The target is a bacterial Rieske domain-containing protein, and the starting design is a 90-residue minibinder.

Target: MSTGNMVDVARAGDLAPNRALKIEVESQDIALVRCDEGFFAIGNRCSHADVDLSEGEVEGCAIECWLHGSQFDLRTGEPLSLPALQPVPIYRVDVVGDGDDARVWIDPTPQLHSSSE

Starting design: SEEEFWELHDEYAEEIKEEAEEKSLEFKRGFRRFIRELRREVMEEPNATEERIRRLFERFMREQAEEMTERMRRIFNRMLERFQEFHRRQ

Here is the predicted structure of the unmutated complex.
Amino acid sequence: MSTGNMVDVARAGDLAPNRALKIEVESQDIALVRCDEGFFAIGNRCSHADVDLSEGEVEGCAIECWLHGSQFDLRTGEPLSLPALQPVPIYRVDVVGDGDDARVWIDPTPQLHSSSE
Amino acid sequence: SEEEFWELHDEYAEEIKEEAEEKSLEFKRGFRRFIRELRREVMEEPNATEERIRRLFERFMREQAEEMTERMRRIFNRMLERFQEFHRRQ
Repeated sequence: MSTGNMVDVARAGDLAPNRALKIEVESQDIALVRCDEGFFAIGNRCSHADVDLSEGEVEGCAIECWLHGSQFDLRTGEPLSLPALQPVPIYRVDVVGDGDDARVWIDPTPQLHSSSE
Repeated sequence: SEEEFWELHDEYAEEIKEEAEEKSLEFKRGFRRFIRELRREVMEEPNATEERIRRLFERFMREQAEEMTERMRRIFNRMLERFQEFHRRQ
């Protein structure tokens, strides 16, 4: 299941529900997002504009860019609304331990939904 | 069309980003909400008027008055005129 690529990036209690935190892992800016369904990680750069998604609003299992209001699905990275047309990368997240002292681990290998032939 | 809405917004986006870079999360969340309301008003509201659009801009600027610089006010006032013109052409 887990790989040797996982990086310990945060304490679960340091990220309140419906909030996001900017994380840098291996020179990649990642938005760690907490919603009612748990922890998710997506690329921190909005695909339409060069702003941090971690500064956006979390609603349900989506995050909304503050500059243009583009929403991205936290599970898939796909844009849910205009003007964004391209997905953002997603990253695998494991939460290890219980309660606020649990540790959040991220695999920095991005998992973009792109077609391949 | 919604594509034209975002093209018009994009004319101001870089200036807004530069001016808002150091602003609080509260300012940024307020701006997000304002843009959602503006899009809804301009694109989806059958009873939209230039006055309603003006009131959206004025409300936002009033809500963020503590962080709103004079340069930002000029940017938003230019945006207001452009979005009122855009509405008239719908």

The binder meets the target with two helices. The first runs along the target's loops, touching H48, D50, V51, L67, H68, L82 and P83. The second lies against W66 and L67 and forms salt bridges with the target's E55, E57 and E64. All structures and outcomes here are computed predictions, with no binding measured.

Each candidate mutates the template, meaning the best binder so far, and is compared with it.

## K17R and R32E

Binder K17 forms a salt bridge with target D50 and touches V51, while binder R32 pairs with target E57 and E64 and rests on W66. What do K17R and R32E do together?

Prediction: A large loss, with no reliable binding pose. A glutamate facing two target glutamates may be repelled, though K17R could also contribute.

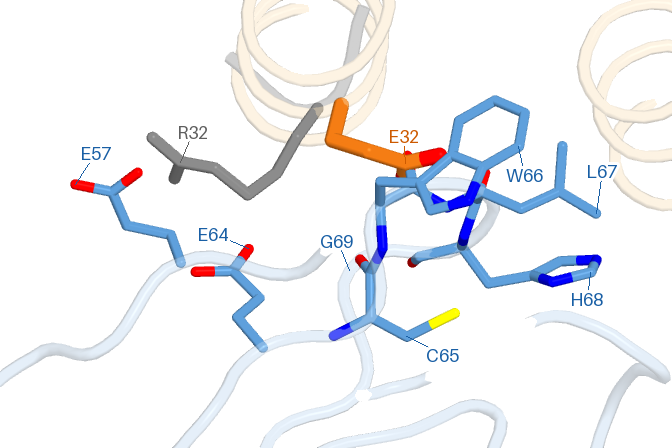
R32E overlaid on the template's pose near target E57, E64 and W66, with the old side chain gray, the new one orange and target residues blue. Here and below, any dashes link polar atoms that lie close in one sampled model; the text counts only contacts that most of the models share.

## K17A and R29W

Binder R29 sits near another positive charge, target R19. What if R29W is paired with K17A, which removes the lysine that bridges to target D50?

Prediction: A better predicted binder, and the new template. W29 lies against the target's R19, G56 and E57 and hydrogen-bonds to the E55 backbone. A17 only grazes the target, while binder A13 gains contact with target L67. Trading charge repulsion for a broad ring probably helps, but neither mutation is tested alone.

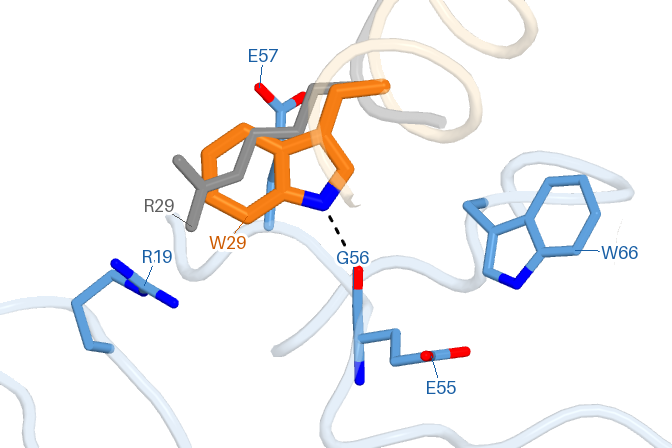
R29W beside target R19, E55, G56 and E57.

## R33K

Binder R33, on the second helix, just brushes target E57. Does R33K matter?

Prediction: It is predicted to be harmless, and the template stays. K33 makes no lasting contact, suggesting a peripheral position.

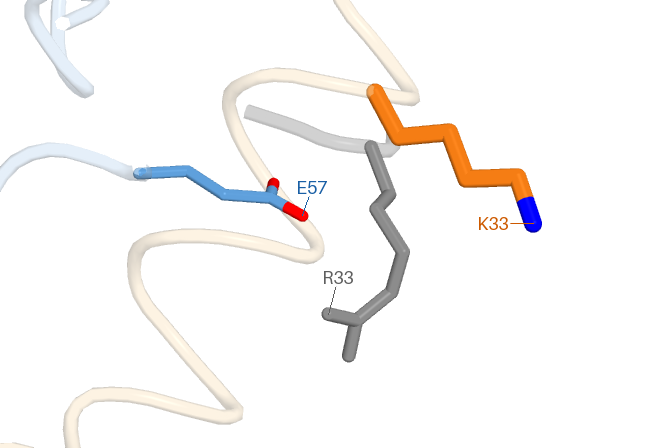
R33K near target E57.

## W6Y

On the first helix, binder W6 rests against target H68 and P83. How does the smaller ring of W6Y fare?

Prediction: About level in silico, so W6 stays. Y6 keeps P83 but loses H68, and binder H9, D10 and R32 lose contacts too. The contacts do not explain why this costs so little.

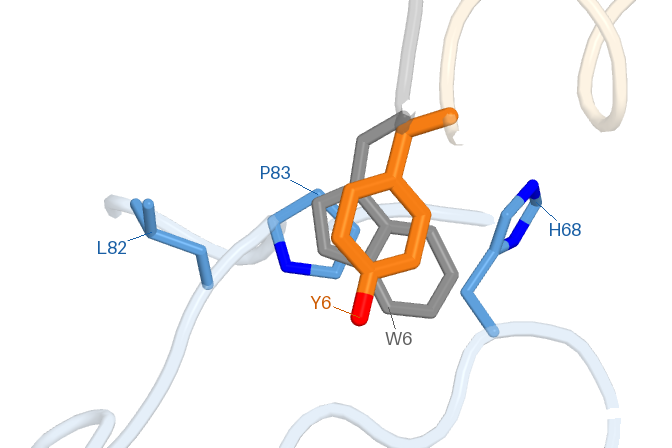
W6Y beside target H68, L82 and P83.

## H9T and A13F

Binder H9 touches target L67 and H68 and hydrogen-bonds to the L67 backbone. One turn along, binder A13 also touches L67. What follows from H9T with A13F?

Prediction: No real change, and neither is kept. T9 loses contact, but F13 covers both L67 and H68, perhaps compensating. Binder R32 trades its salt bridges for hydrogen bonds to the backbone of those two residues.

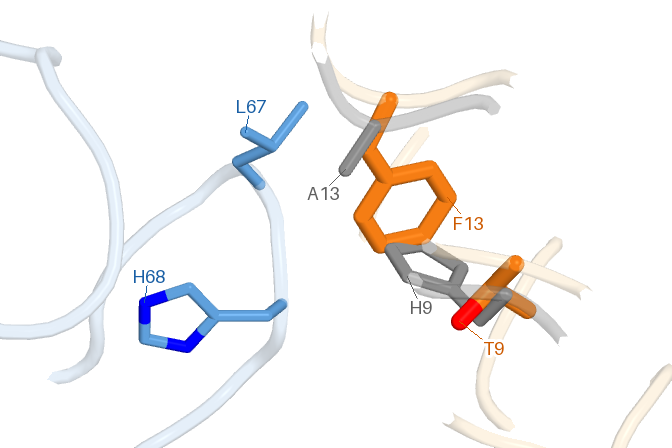
A13F and H9T beside target L67 and H68.

## W6K and W29S

Binder W6 sits on target H68 and P83, and binder W29 on target R19, G56 and E57. What happens with W6K and W29S?

Prediction: The pair underperforms in silico, with no dependable pose. Losing two large rings probably removes useful packing, though their shares cannot be separated.

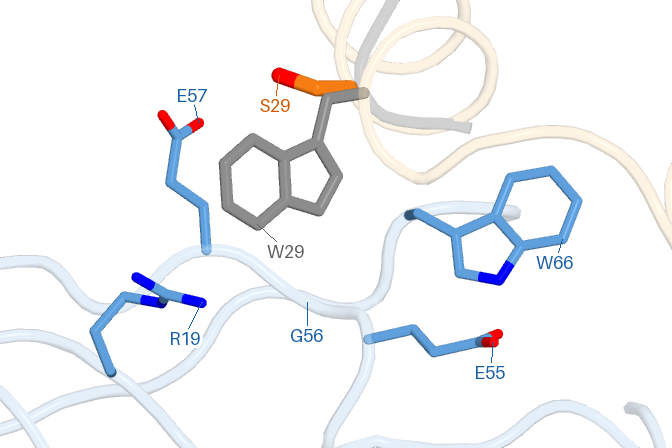
W29S near target R19, E55, G56 and E57.

## D10S and F31L

Binder D10 hydrogen-bonds to target H48 and H68, and binder F31 spans target W66 and L67. How do D10S and F31L compare?

Prediction: A poorer predicted binder. S10 makes no steady contact, L31 reaches only W66, and binder H9 stops packing against L67. Lost hydrogen bonds or thinner hydrophobic cover could be responsible.

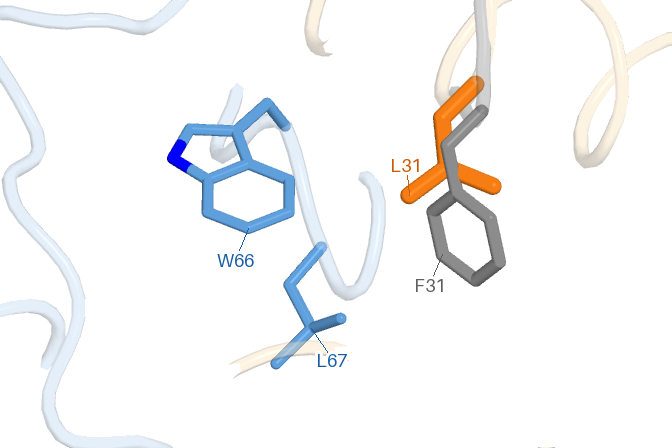
F31L beside target W66 and L67.

## A13Y and K28Y

Binder A13 touches target L67, while binder K28 lies along target W66 and pairs with E55. What comes of A13Y plus K28Y?

Prediction: Very harmful in the model, which finds no convincing pose. Phenylalanine fitted at 13 alongside H9T, so the lost lysine is a suspect, but Y13 might also crowd H9.

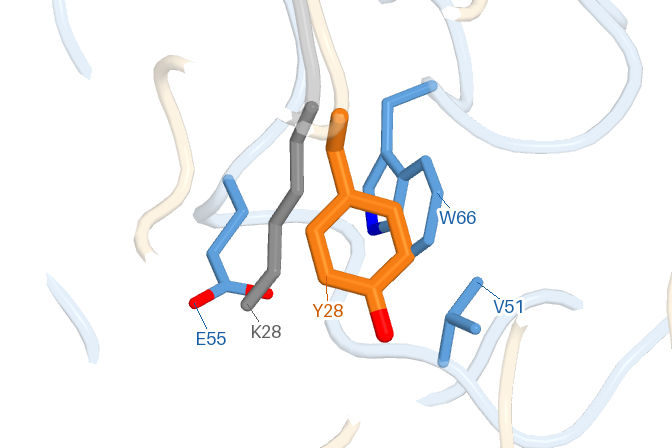
K28Y overlaid on the template's pose near target V51, E55 and W66.

## R32H

Binder R32 bridges to target E57 and E64 and touches W66. What does R32H change?

Prediction: Essentially nothing in predicted binding, and R32 stays. H32 touches the same three residues and hydrogen-bonds to both glutamates, while binder R36 loses its salt bridge to E64. A full positive charge seems unnecessary at 32.

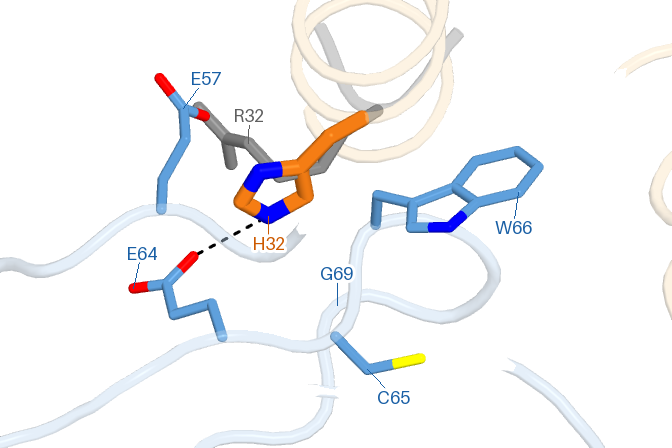
R32H beside target E57, E64 and W66.

## R36D

Binder R36 forms a salt bridge with target E64. What is the effect of reversing the charge with R36D?

Prediction: It is predicted to be harmless, but is not adopted. D36 sits near the like-charged E64, and binder W6 and R32 lose contacts with target P83 and E57, respectively. Water may screen the repulsion here.

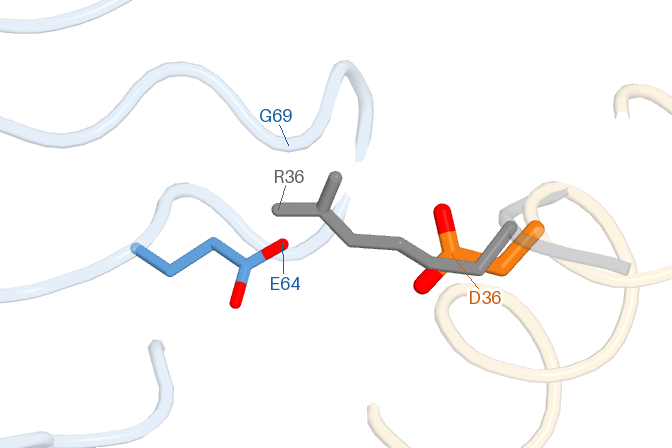
R36D near target E64 and G69.

## H9Y and L25Y

Binder H9 engages target L67 and H68, and binder L25 leans on target E55. How do H9Y and L25Y perform?

Prediction: A predicted loss. Y9 preserves the histidine's contacts, and Y25 keeps E55 while adding target R19, so the contacts offer no clear explanation.

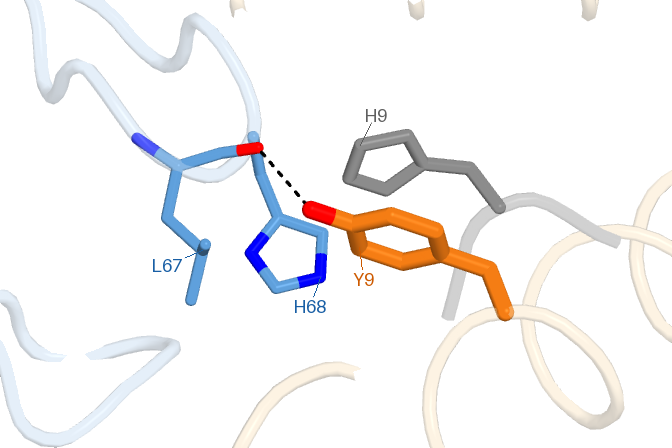
H9Y beside target L67 and H68.

## K28L and W29R

Binder K28 pairs with target E55 and lies on W66, while neighboring W29 covers target R19, G56 and E57. What about K28L with W29R?

Prediction: The candidate badly underperforms in silico, and its pose is uncertain. Leucine cannot form the salt bridge, and arginine probably restores the repulsion with R19. Either may matter.

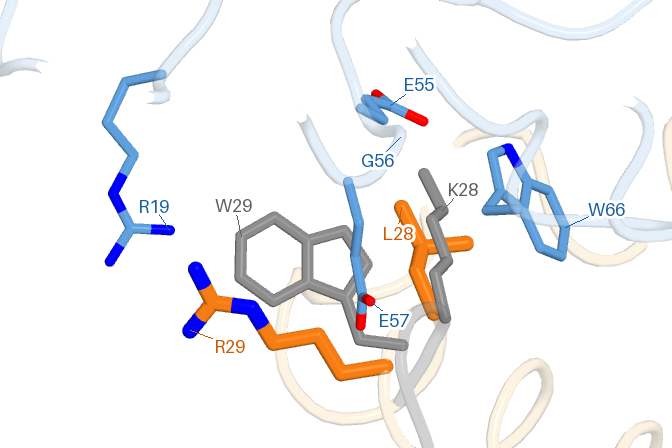
W29R and K28L near target R19, E55, E57 and W66.

## F31L

Binder F31 contacts both target W66 and L67. What does F31L do by itself?

Prediction: It is predicted to be harmful. Again L31 touches only W66, and binder H9 loses its packing on L67. Leucine seems too small to span the patch, which could account for the earlier loss with D10S.

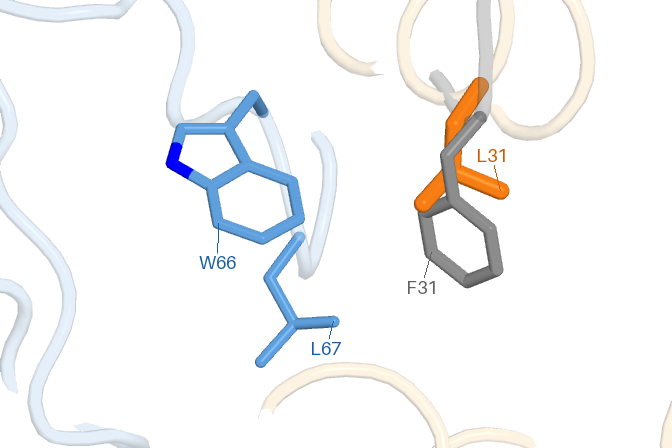
F31L next to target W66 and L67.

## F31P and R32H

Binder F31 covers target W66 and L67, beside R32 and its salt bridges to target E57 and E64. What do F31P and R32H yield?

Prediction: A much poorer predicted binder, without a reliable pose. R32H alone is neutral, which points to the proline: it removes the ring and probably distorts the helix.

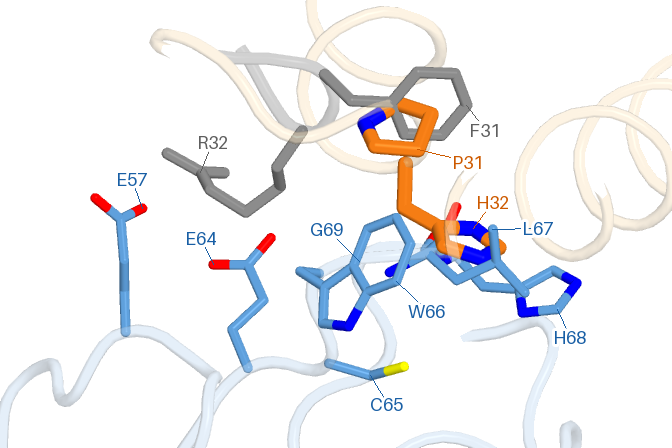
R32H and F31P overlaid on the template's pose near target E57, E64, W66 and L67.

## R32A

Binder R32 touches target W66 and pairs with E57 and E64. What happens when R32A cuts it to a methyl group?

Prediction: A large predicted gain, and this becomes the template. A32 touches only W66, so the contacts alone do not explain it. Perhaps a bulky polar side chain costs more to bury here than its bonds repay, while alanine fits easily and favors the helix.

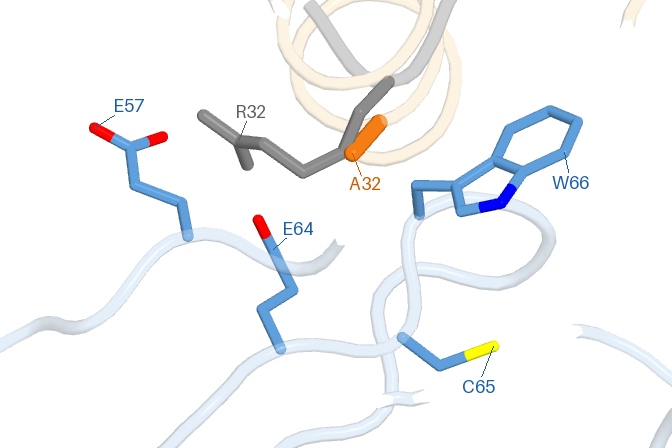
R32A beside target E57, E64 and W66.

## W29D and F31K

Binder W29 rests on target G56 and E57 and bonds to the E55 backbone, while binder F31 covers target W66 and L67. What is the result of W29D and F31K?

Prediction: A steep predicted loss, with no trustworthy pose. Aspartate would face acidic neighbors and lysine a hydrophobic patch, so both are plausible causes.

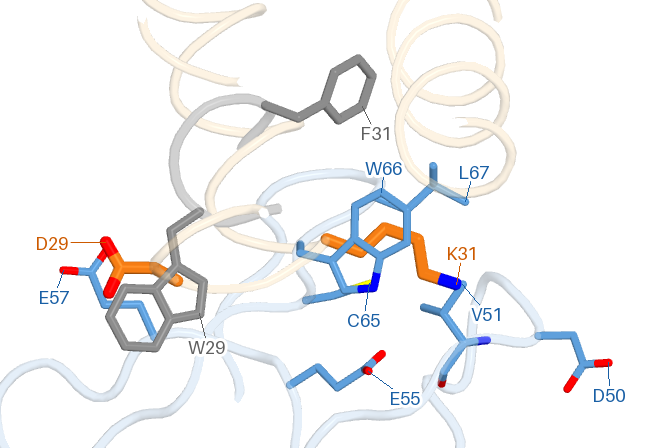
W29D and F31K overlaid on the template's pose near target E55, E57, W66 and L67.

## E3A and R33K

Binder E3 has no lasting contact with the target, and binder R33 only skims target E57. Do E3A and R33K make a difference?

Prediction: No appreciable change, and the template stands. Neither new residue holds a contact, consistent with both lying outside the core interface.

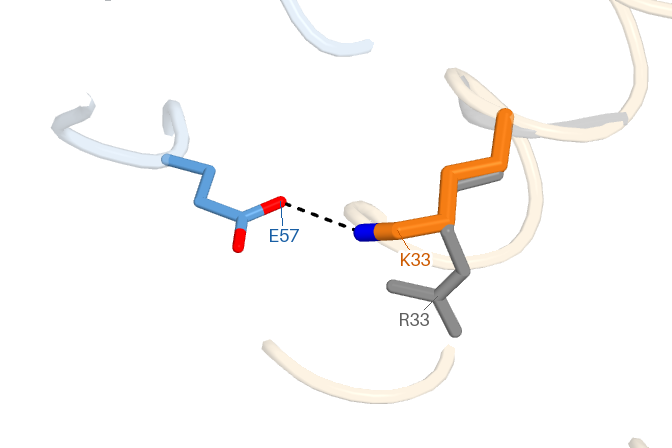
R33K close to target E57.

## What this target wants

The best design carries K17A, R29W and R32A. It is a far better predicted binder than the start, with a confidently modelled interface.

Final design: SEEEFWELHDEYAEEIAEEAEEKSLEFKWGFARFIRELRREVMEEPNATEERIRRLFERFMREQAEEMTERMRRIFNRMLERFQEFHRRQ

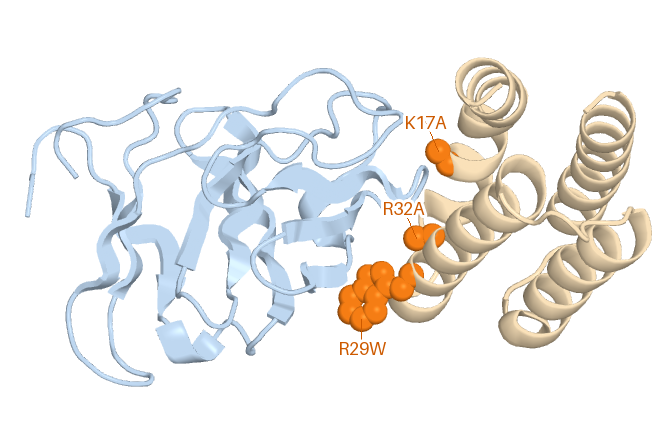
The final complex, with the target pale blue, the binder pale orange and the side chains that differ from the start as orange spheres.

The predictions favor hydrophobic cover for the target's W66 and L67. Binder F31 spans both, where leucine falls short, and I16 and the alanines at 13, 17, 20 and 32 surround it. The clearest single gain comes from a small side chain at 32, despite the salt bridges it gives up.

On the target's E55 to E57 stretch, the predictions favor tryptophan at binder position 29 and lysine at 28, though the evidence comes from paired mutations. On the first helix, W6, H9 and D10 meet the target's loops, with tyrosine tolerated at 6. The changes tried at binder positions 3, 33 and 36 matter little.

The mutations to avoid, judging by the predictions, are those that shrink, charge or kink position 31, and probably those that remove K28, put a charge at 29 or place an acid at 32.